# Mutating an antibody Fv against a ketosteroid isomerase-like protein

The target is a ketosteroid isomerase-like protein from Bacteroidota.

Target sequence: MSNREILEKANEAFSRGDYEGFLTYCTEDTKWTYVGDRILDGKDKVREYLANAYDESTFQINRYVESGDDLVAIGSIQLKDDRGKIVNYAFCDVWKFRDGKMAELNAFVIKN

Starting Fv, numbered sequentially along each chain: VH: EVQLVQSGAEVKKPGESLKISCKGSGYDFSSSRAGWVRQMPGKGLEWMGDIKLKFSIAYYSEKFKVQVTISADKSISTAYLQWSSLKASDTAMYYCARTRGSDSLVFAYWGQGTLVTVSS VL: DIVMTQTPLSLSVTPGQPASISCRSSQSVGGLLSPNGLHWYLQKPGQSPQLLIYEVSNRAEGVPDRFSGSGSGTDFTLKISRVEAEDVGVYYCMQTLELPKTFGQGTKVEIK

Backbone model:
């Protein structure tokens, strides 16, 4: 499987609430950096983030850029705030893979 | 209009089982969480856990993880809190609470509470 | 676990005077993609808790504008510009950024 196919399968698991299924695509030491926000160091922190995440977000990946072990997913995400208003964000997710698993994320998320 | 109606007060003995309920109405189920909050007599509020109703996935405070089970019946918008073996220290008020909307993590709606008394 | 520490634990206020309640978290409870995870509740005598302020500074529906919230990072404040008799009760801050979700110990507000 390509790194893009791995990410797509992980996102499919997330979309149905199968967070343990998502985590099987991550390395044990996976590290997610939301730039300017927070760092999630390890599967346990990622599990907590996924569990405490929004019930559902609508996102679209518009473009991939692949090079070696790096995969960049570029797209948009729509979130409802506590008043039910839809807020749009652009994102650029820079994934680094190791041995066919997601080892690092550097996420850049900007409110439109 | 959102309403959360909890089952009535319970008087139990140590070692007995109990399942209390919280039925929601006036609210579309799809992306809310139903939580349980304990308040011991004269004490503050403690989050026990909650359940993502969309996927029926429960999350627990470590303190309560082995003591209670949180479940839901999505067809009737009802969440449950269950003990297999009550202890006197379980005597408390138990509130259910629900989040608003698909993206909210804040408990905006609260039930009236269920008083559970466990005594020998 | 994120520990939420409220000060004072008890507050006696002359009617019409301001009141201020502090809530400090043991680690930051906000971020760019994670909404500010700090909320305030009031439990009036004999009643269920009710939401006052969500995400640091947003008043819940029906909450008078004499209530305001502020803060960032680890330090948060609830202010009541002019305390009224119906404001009596126990005020709790709560964080929802990480599991377990945690409350402060509560601040009892009384009229003197």
């Amino acid at each position: 499987m390509s790194n893009r196919e791995i990410l797509e399968k992980a996102n499919e698991a997330f979309s149905r609430g199968d967070y343990e299924g998502f985590l099987t695509y991550c390395t044990e030491d996976t590290k997610w950096t939301y730039v300017g926000d927070r760092i999630l160091d390890g599967k346990d922190k990622v599990r907590e983030y996924l569990a405490n995440a929004y019930d559902e977000s609508t996102f679209q990946i518009n473009r991939y850029v692949e090079s070696g072990d790096d995969l960049v997913a570029i797209g948009s995400i729509q979130l409802k705030d506590d008043r039910g208003k839809i807020v749009n964000y652009a994102f650029c997710d820079v994934w680094k893979f190791r041995d066919g698993k997601m080892a690092e994320l550097n996420a850049f998320v900007i409110k439109n | 209009e959102v309403q959360l109606v909890q089952s009535g007060a319970e008087v139990k003995k140590p070692g007995e089982s109990l399942k209390i309920s919280c039925k929601g109405s006036g609210y579309d189920f799809s992306s809310s969480r139903a939580g349980w909050v304990r308040q011991m007599p004269g004490k503050g509020l403690e989050w026990m856990g909650d359940i993502k109703l969309k996927f029926s996935i429960a999350y627990y405070s470590e303190k309560f993880k082995v003591q209670v089970t949180i479940s839901a019946d999505k067809s009737i918008s009802t969440a449950y809190l269950q003990w297999s073996s009550l202890k006197a220290s379980d005597t408390a008020m138990y509130y259910c609470a629900r989040t608003r909307g698909s993206d909210s993590l804040v408990f905006a709606y609260w039930g009236q509470g269920t008083l559970v008394t466990v005594s020998s | 676990d994120i520990v939420m520490t409220q000060t004072p634990l008890s507050l006696s206020v002359t009617p019409g005077q301001p009141a201020s309640i502090s809530c400090r978290s043991s680690q930051s409870v906000g971020g760019l993609l994670s909404p500010n995870g700090l909320h305030w509740y009031l439990q009036k005598p004999g009643q269920s808790p009710q939401l006052l302020i969500y995400e640091v500074s947003n008043r819940a529906e029906g909450v008078p504008d004499r209530f305001s919230g502020s803060g960032s990072g680890t330090d948060f404040t609830l202010k009541i510009s002019r305390v009224e008799a119906e404001d009596v009760g126990v005020y709790y801050c709560m964080q929802t950024l990480e599991l377990p979700k945690t409350f402060g110990q509560g601040t009892k507000v009384e009229i003197k």

All structures here are computer models, and every effect on binding is predicted from them rather than measured.

## Step 1: Heavy-chain F55H and D103S

Heavy-chain F55, in CDR-H2, rests against target S15, R16 and G17. Heavy-chain D103, in CDR-H3, touches target Y54 and hydrogen-bonds to the backbone of target K80. With F55H and D103S, predicted affinity is about the same, so the starting design stays.

The histidine adds hydrogen bonds to target E56 and the R16 backbone, while the serine keeps the K80 bond. Lost packing against S15 and Y54 may offset the gains.

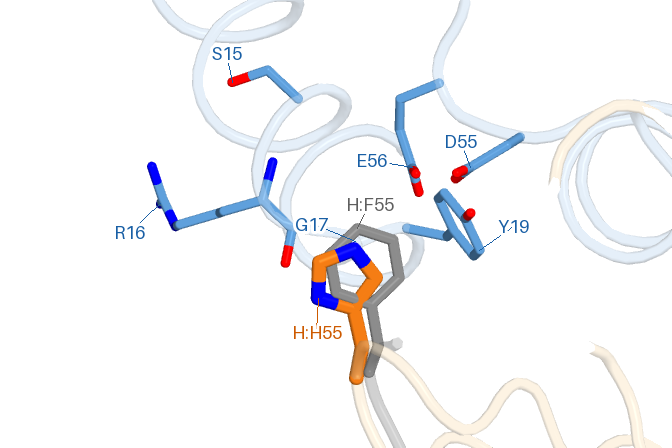
Heavy-chain F55H near target S15, R16, G17 and E56, with the old side chain gray, the new one orange and target residues blue. Here and below, any dashes link polar atoms that lie close in one sampled model; the description keeps to bonds found in a majority of the models.

## Step 2: Heavy-chain R33L

R33L replaces a CDR-H1 arginine that hydrogen-bonds to the backbone of target A51 and A53. Predicted affinity decreases sharply, and R33 is retained.

The mutant cannot be placed reliably on the target. Leucine's side chain cannot donate hydrogen bonds to backbone carbonyls, so the mutation probably removes an anchor.

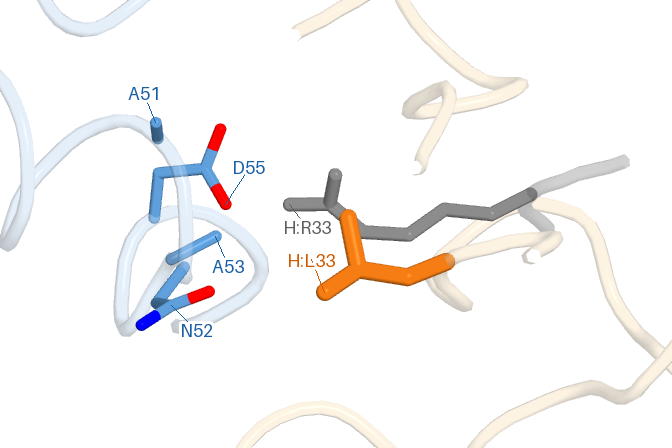
Heavy-chain R33L with target A51, N52, A53 and D55.

## Step 3: Heavy-chain S102Y and D103W

S102Y and D103W put aromatic rings in CDR-H3, where the serine grazes target D55 and K80 and the aspartate contacts target Y54 and K80. The pair comes out behind in the prediction and is dropped.

The modelled complex is too uncertain to assign new contacts. Adjacent bulky rings may crowd the loop, though neither can be blamed alone.

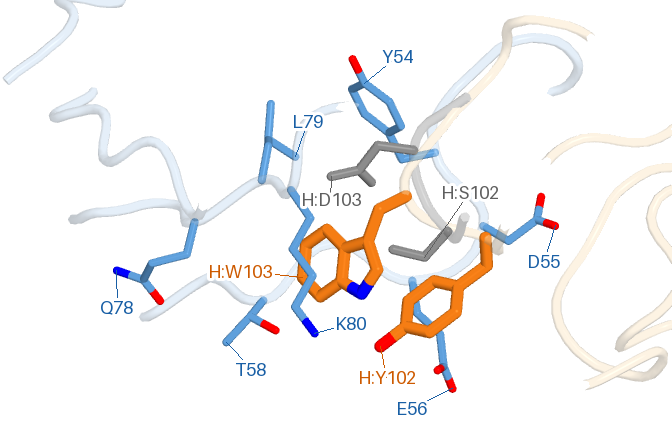
Heavy-chain S102Y and D103W near target Y54, D55 and K80.

## Step 4: Light-chain L32I and S34H

In CDR-L1, light-chain L32 lies against target D37 and hydrogen-bonds to it through the backbone, while light-chain S34 only brushes it. With L32I and S34H, predicted affinity increases, making this the best design so far.

The isoleucine keeps the D37 contacts and also reaches target Y89 and V109. The histidine lies against target Y54 and hydrogen-bonds to it, and heavy-chain K52 gains a salt bridge to target D55. Fuller coverage of an aromatic, nonpolar patch probably helps, but the mutations' contributions cannot be separated.

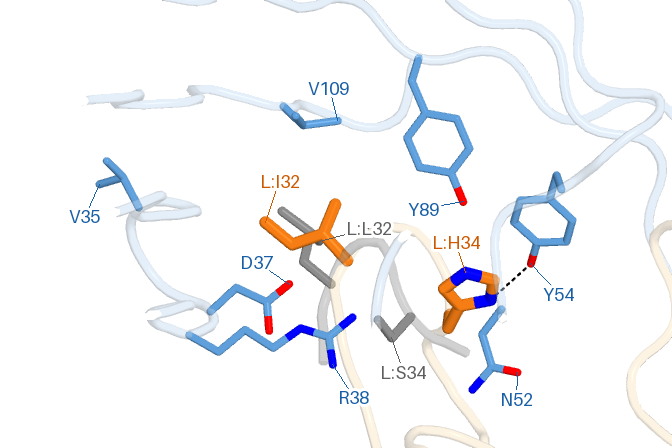
Light-chain L32I and S34H with target D37, Y54, Y89 and V109.

## Step 5: Heavy-chain D103I

Heavy-chain D103 now touches target Y54 and E56 and hydrogen-bonds to the target backbone at D55 and E56. D103I leaves predicted affinity essentially unchanged and is not kept.

The isoleucine meets target L79, and its backbone bonds to that of target K80. The loop seems to trade one set of contacts for a comparable one.

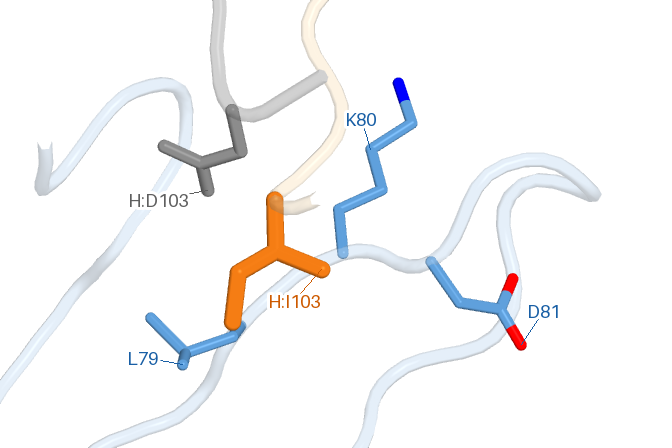
Heavy-chain D103I near target L79, K80 and D81, with the old binder laid onto the new pose.

## Step 6: Heavy-chain V106Y

V106Y enlarges a CDR-H3 valine that scarcely reaches target D82. The variant is expected to be a much stronger binder and becomes the best design so far.

The tyrosine presses against D82 and hydrogen-bonds to it. Its length and hydroxyl group likely suit this acidic loop residue, outweighing losses that include the salt bridge from heavy-chain R100 to D82.

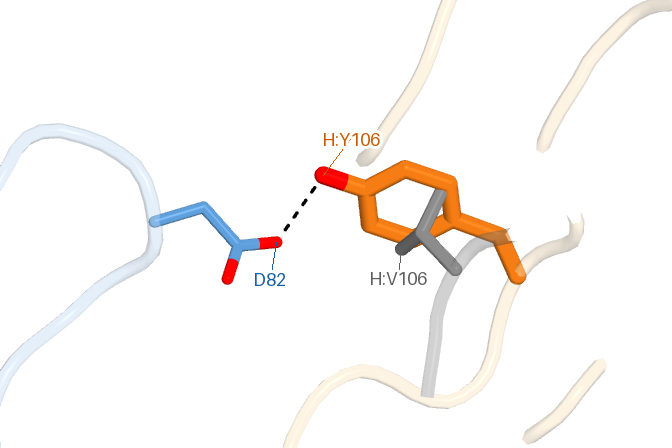
Heavy-chain V106Y beside target D82.

## Step 7: Light-chain G31S and K101R

Light-chain G31, in CDR-L1, skims target D37 and R38, and light-chain K101, in CDR-L3, has no consistent target contact. Together, G31S and K101R come out ahead in the prediction, and both are carried forward.

The serine sits against target R38, and the arginine hydrogen-bonds to target N52. The gain could come from adding a side chain where glycine had none, from arginine's longer reach, or from both.

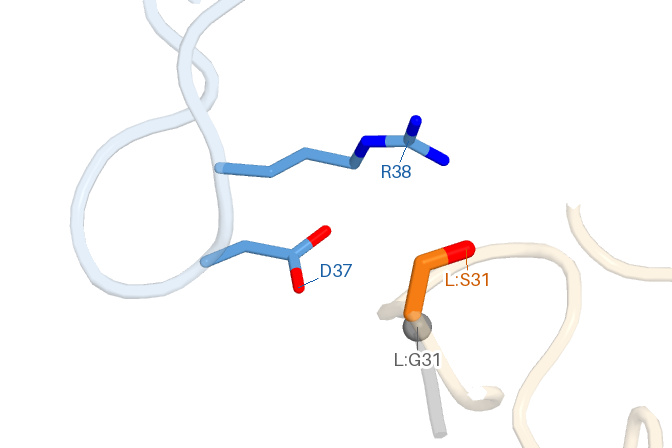
Light-chain G31S with target D37 and R38.

## Step 8: Heavy-chain F55R

F55R replaces the ring lying over target R16 and G17 with a flexible, positive side chain. Predicted affinity holds about level, and F55 stays.

The arginine touches G17, hydrogen-bonds to the R16 backbone and forms a salt bridge with target D55. These polar contacts may only repay the lost ring packing and the cost of shedding water.

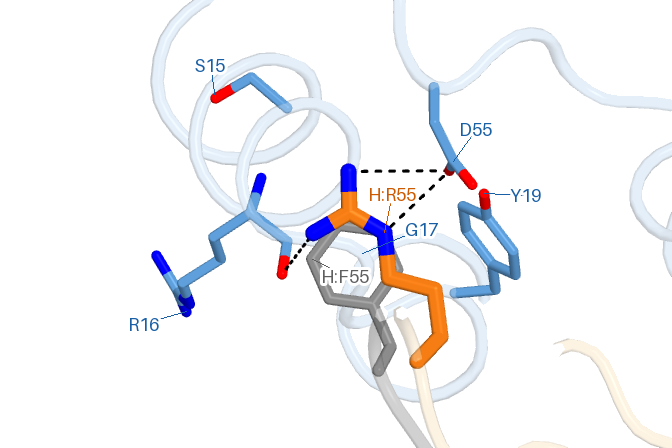
Heavy-chain F55R near target R16, G17 and D55.

## Step 9: Heavy-chain F55H and light-chain H34R

Heavy-chain F55 covers target R16 and G17. Light-chain H34 leans on target Y54 and hydrogen-bonds to it and to the backbone of target N52. Combining F55H with H34R makes no clear difference to predicted affinity, and neither is kept.

The new histidine preserves the phenylalanine's contacts, and the arginine gives up only the Y54 hydrogen bond. Both appear to be adequate substitutes.

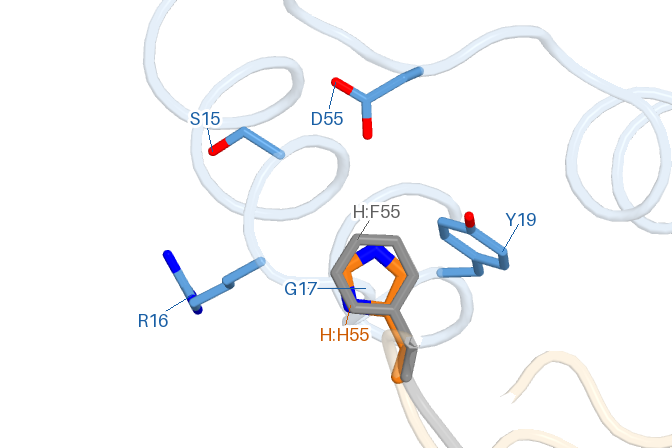
Heavy-chain F55H near target R16 and G17.

## Step 10: Heavy-chain S102K and light-chain L99Y

Heavy-chain S102 makes no lasting target contact, while light-chain L99, in CDR-L3, rests on target A51. Predicted affinity is lower with S102K and L99Y, so both are discarded.

The lysine forms a salt bridge with target D55, and the tyrosine touches target A51 and N52. However, heavy-chain D103 loses contacts with target Y54 and D55, and heavy-chain S104 loses its hydrogen bond to target D82. The larger side chains may gain their contacts at the expense of CDR-H3's fit.

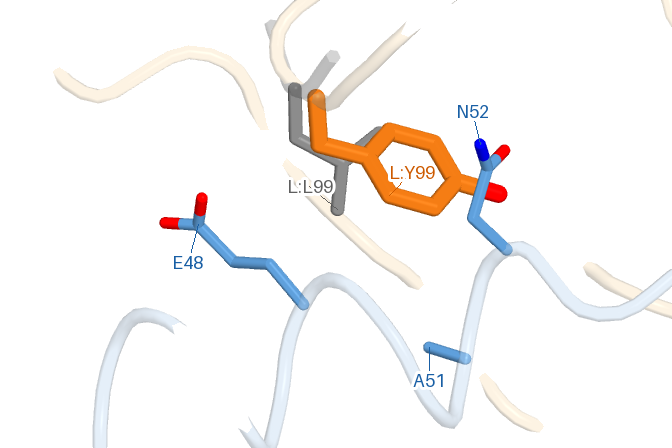
Light-chain L99Y with target E48, A51 and N52.

## Step 11: Heavy-chain R100K and Y106K

Heavy-chain R100 and Y106 both lie against target D82, with the tyrosine also hydrogen-bonding to it. The R100K and Y106K variant comes out far behind in the prediction and is set aside.

The lysine at 100 makes no steady contact, and the one at 106 hardly reaches D82. Positive charge near this aspartate is apparently no substitute for side chains that fit against it.

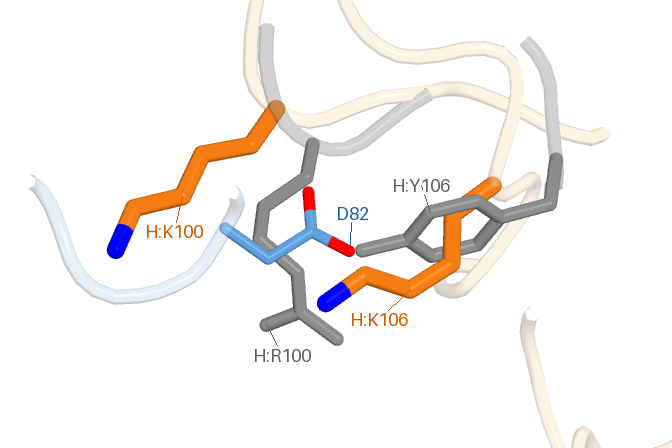
Heavy-chain R100K and Y106K with target D82.

## Step 12: Heavy-chain Y59L and L105I

Heavy-chain Y59, in CDR-H2, contacts target A51, and heavy-chain L105, in CDR-H3, contacts target N52. With Y59L and L105I, the Fv is expected to be a much weaker binder, and neither mutation is kept.

Both replacements keep the same partners, so the local contacts do not explain the result. Altered shape may shift the wider interface, since hydrogen bonds disappear from heavy-chain S104 to target D82, light-chain I32 to target Y89, and light-chain H34 to target Y54.

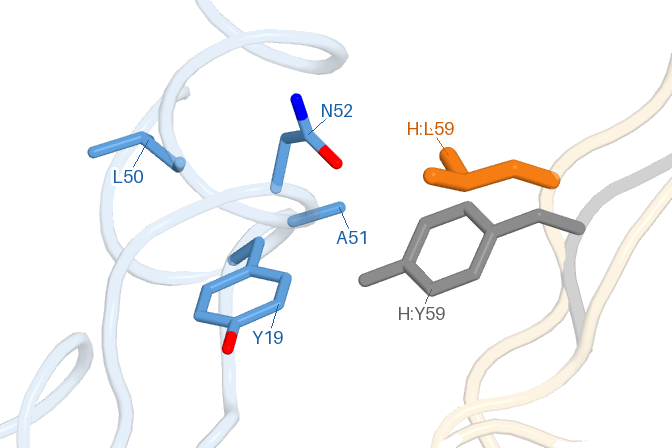
Heavy-chain Y59L near target Y19, A51 and N52.

## Step 13: Light-chain N58D

N58D puts a negative charge on a CDR-L2 residue that touches and hydrogen-bonds to target R83. Predicted affinity is similar, so N58 remains.

The aspartate keeps the packing and forms a salt bridge with R83. Because a charged group costs more to remove from water, this may be worth no more than the neutral hydrogen bond.

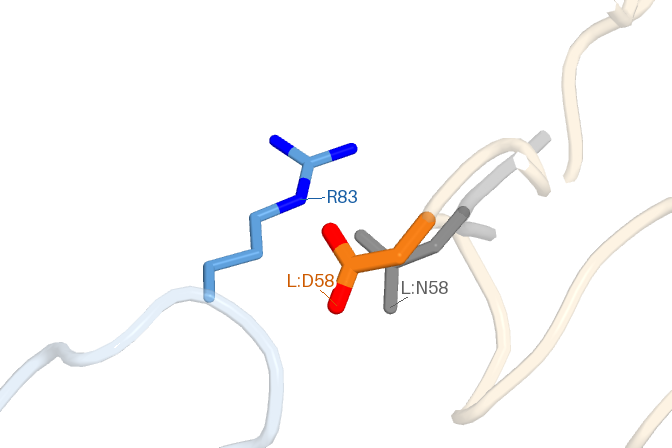
Light-chain N58D beside target R83.

## Step 14: Light-chain H34R

H34R, now alone, replaces the histidine that contacts target Y54 and the N52 backbone. It comes out level in the prediction with the best design so far, which is retained.

The arginine keeps the Y54 packing and the N52 backbone bond but loses the hydrogen bond to Y54, suggesting that this last bond is dispensable.

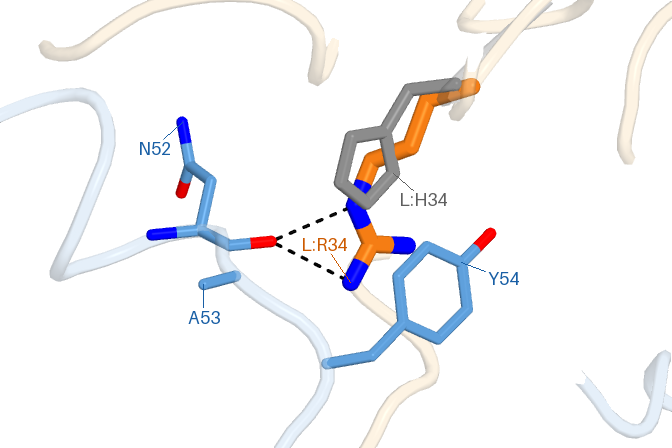
Light-chain H34R with target N52, A53 and Y54.

## Step 15: Light-chain E98Q and L99N

In CDR-L3, light-chain E98 sits near the similarly charged target E48, and light-chain L99 touches target A51. With E98Q and L99N, predicted affinity decreases, and the pair is dropped.

The glutamine removes the charge conflict but only grazes target N52. The asparagine trades A51 packing for a hydrogen bond to N52, while light-chain H34 and L97 lose theirs to that residue. These losses probably outweigh any relief of repulsion.

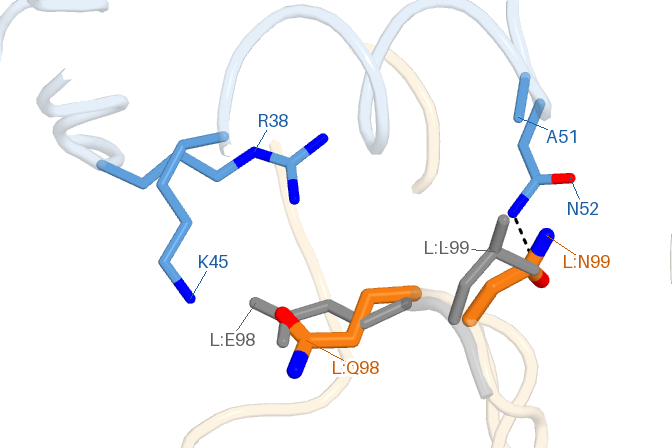
Light-chain E98Q and L99N with target R38, K45, A51 and N52.

## Step 16: Light-chain H34Y

H34Y places a larger ring where histidine meets target Y54 and the N52 backbone. Predicted affinity stays about the same, and H34 is kept.

The tyrosine touches target Y49, N52 and Y54 and retains the backbone bond. Histidine, arginine and tyrosine all provide that bond and the Y54 packing, which may be why they fare alike.

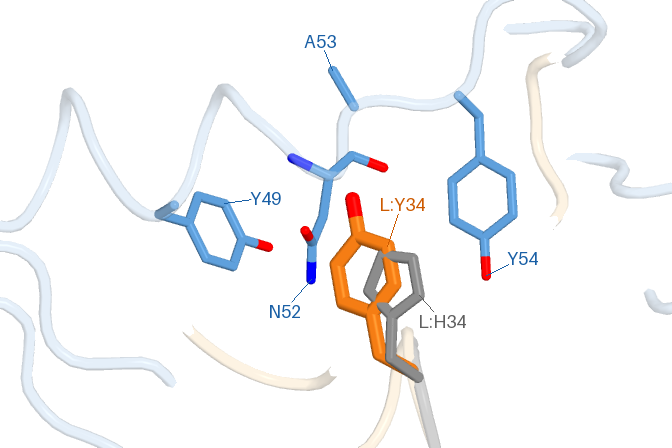
Light-chain H34Y with target Y49, N52 and Y54.

## The final design

The best design overall comes from step 7. It carries heavy-chain V106Y and light-chain G31S, L32I, S34H and K101R. Its predicted affinity is much higher than that of the start, and its interface is modelled with confidence.

Final sequence: VH: EVQLVQSGAEVKKPGESLKISCKGSGYDFSSSRAGWVRQMPGKGLEWMGDIKLKFSIAYYSEKFKVQVTISADKSISTAYLQWSSLKASDTAMYYCARTRGSDSLYFAYWGQGTLVTVSS VL: DIVMTQTPLSLSVTPGQPASISCRSSQSVGSILHPNGLHWYLQKPGQSPQLLIYEVSNRAEGVPDRFSGSGSGTDFTLKISRVEAEDVGVYYCMQTLELPRTFGQGTKVEIK

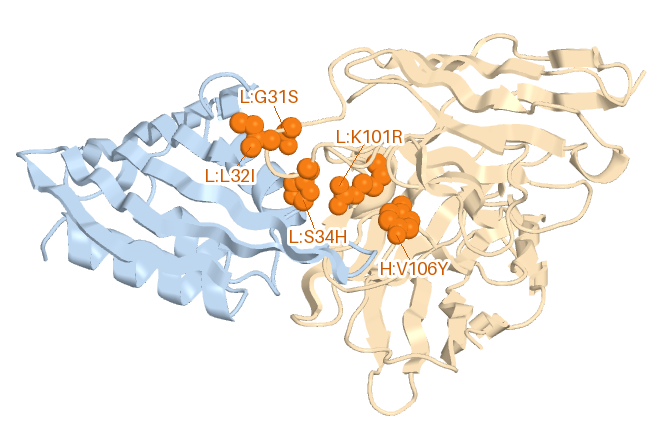
The final complex, with the target pale blue, the binder pale orange and the side chains that differ from the start as orange spheres.

## What this target wants from a binder

On the heavy chain, the clearest predicted preferences are arginine at 33, bonding to the backbone of target A51, and tyrosine at 106, engaging target D82 alongside heavy-chain R100 and S104. The predictions also favor keeping heavy-chain Y59 and L105 against the target helix at A51 and N52, although these are tested only together.

On the light chain, paired mutations point to serine at 31 beside target R38, isoleucine at 32 against target Y89 and V109, leucine at 99 on target A51, and arginine at 101 bonding to target N52. Position 34 appears to need a side chain that reaches target Y54 and donates a hydrogen bond to the N52 backbone.

Heavy-chain 55 and 103 and light-chain 58 tolerate some substitutions, but new salt bridges alone bring no predicted gain. The predictions disfavor leucine at heavy-chain 33, paired bulky rings at heavy-chain 102 and 103, lysines in place of the residues fitted against target D82, and combinations that add contacts while breaking existing hydrogen bonds to target N52 or D82.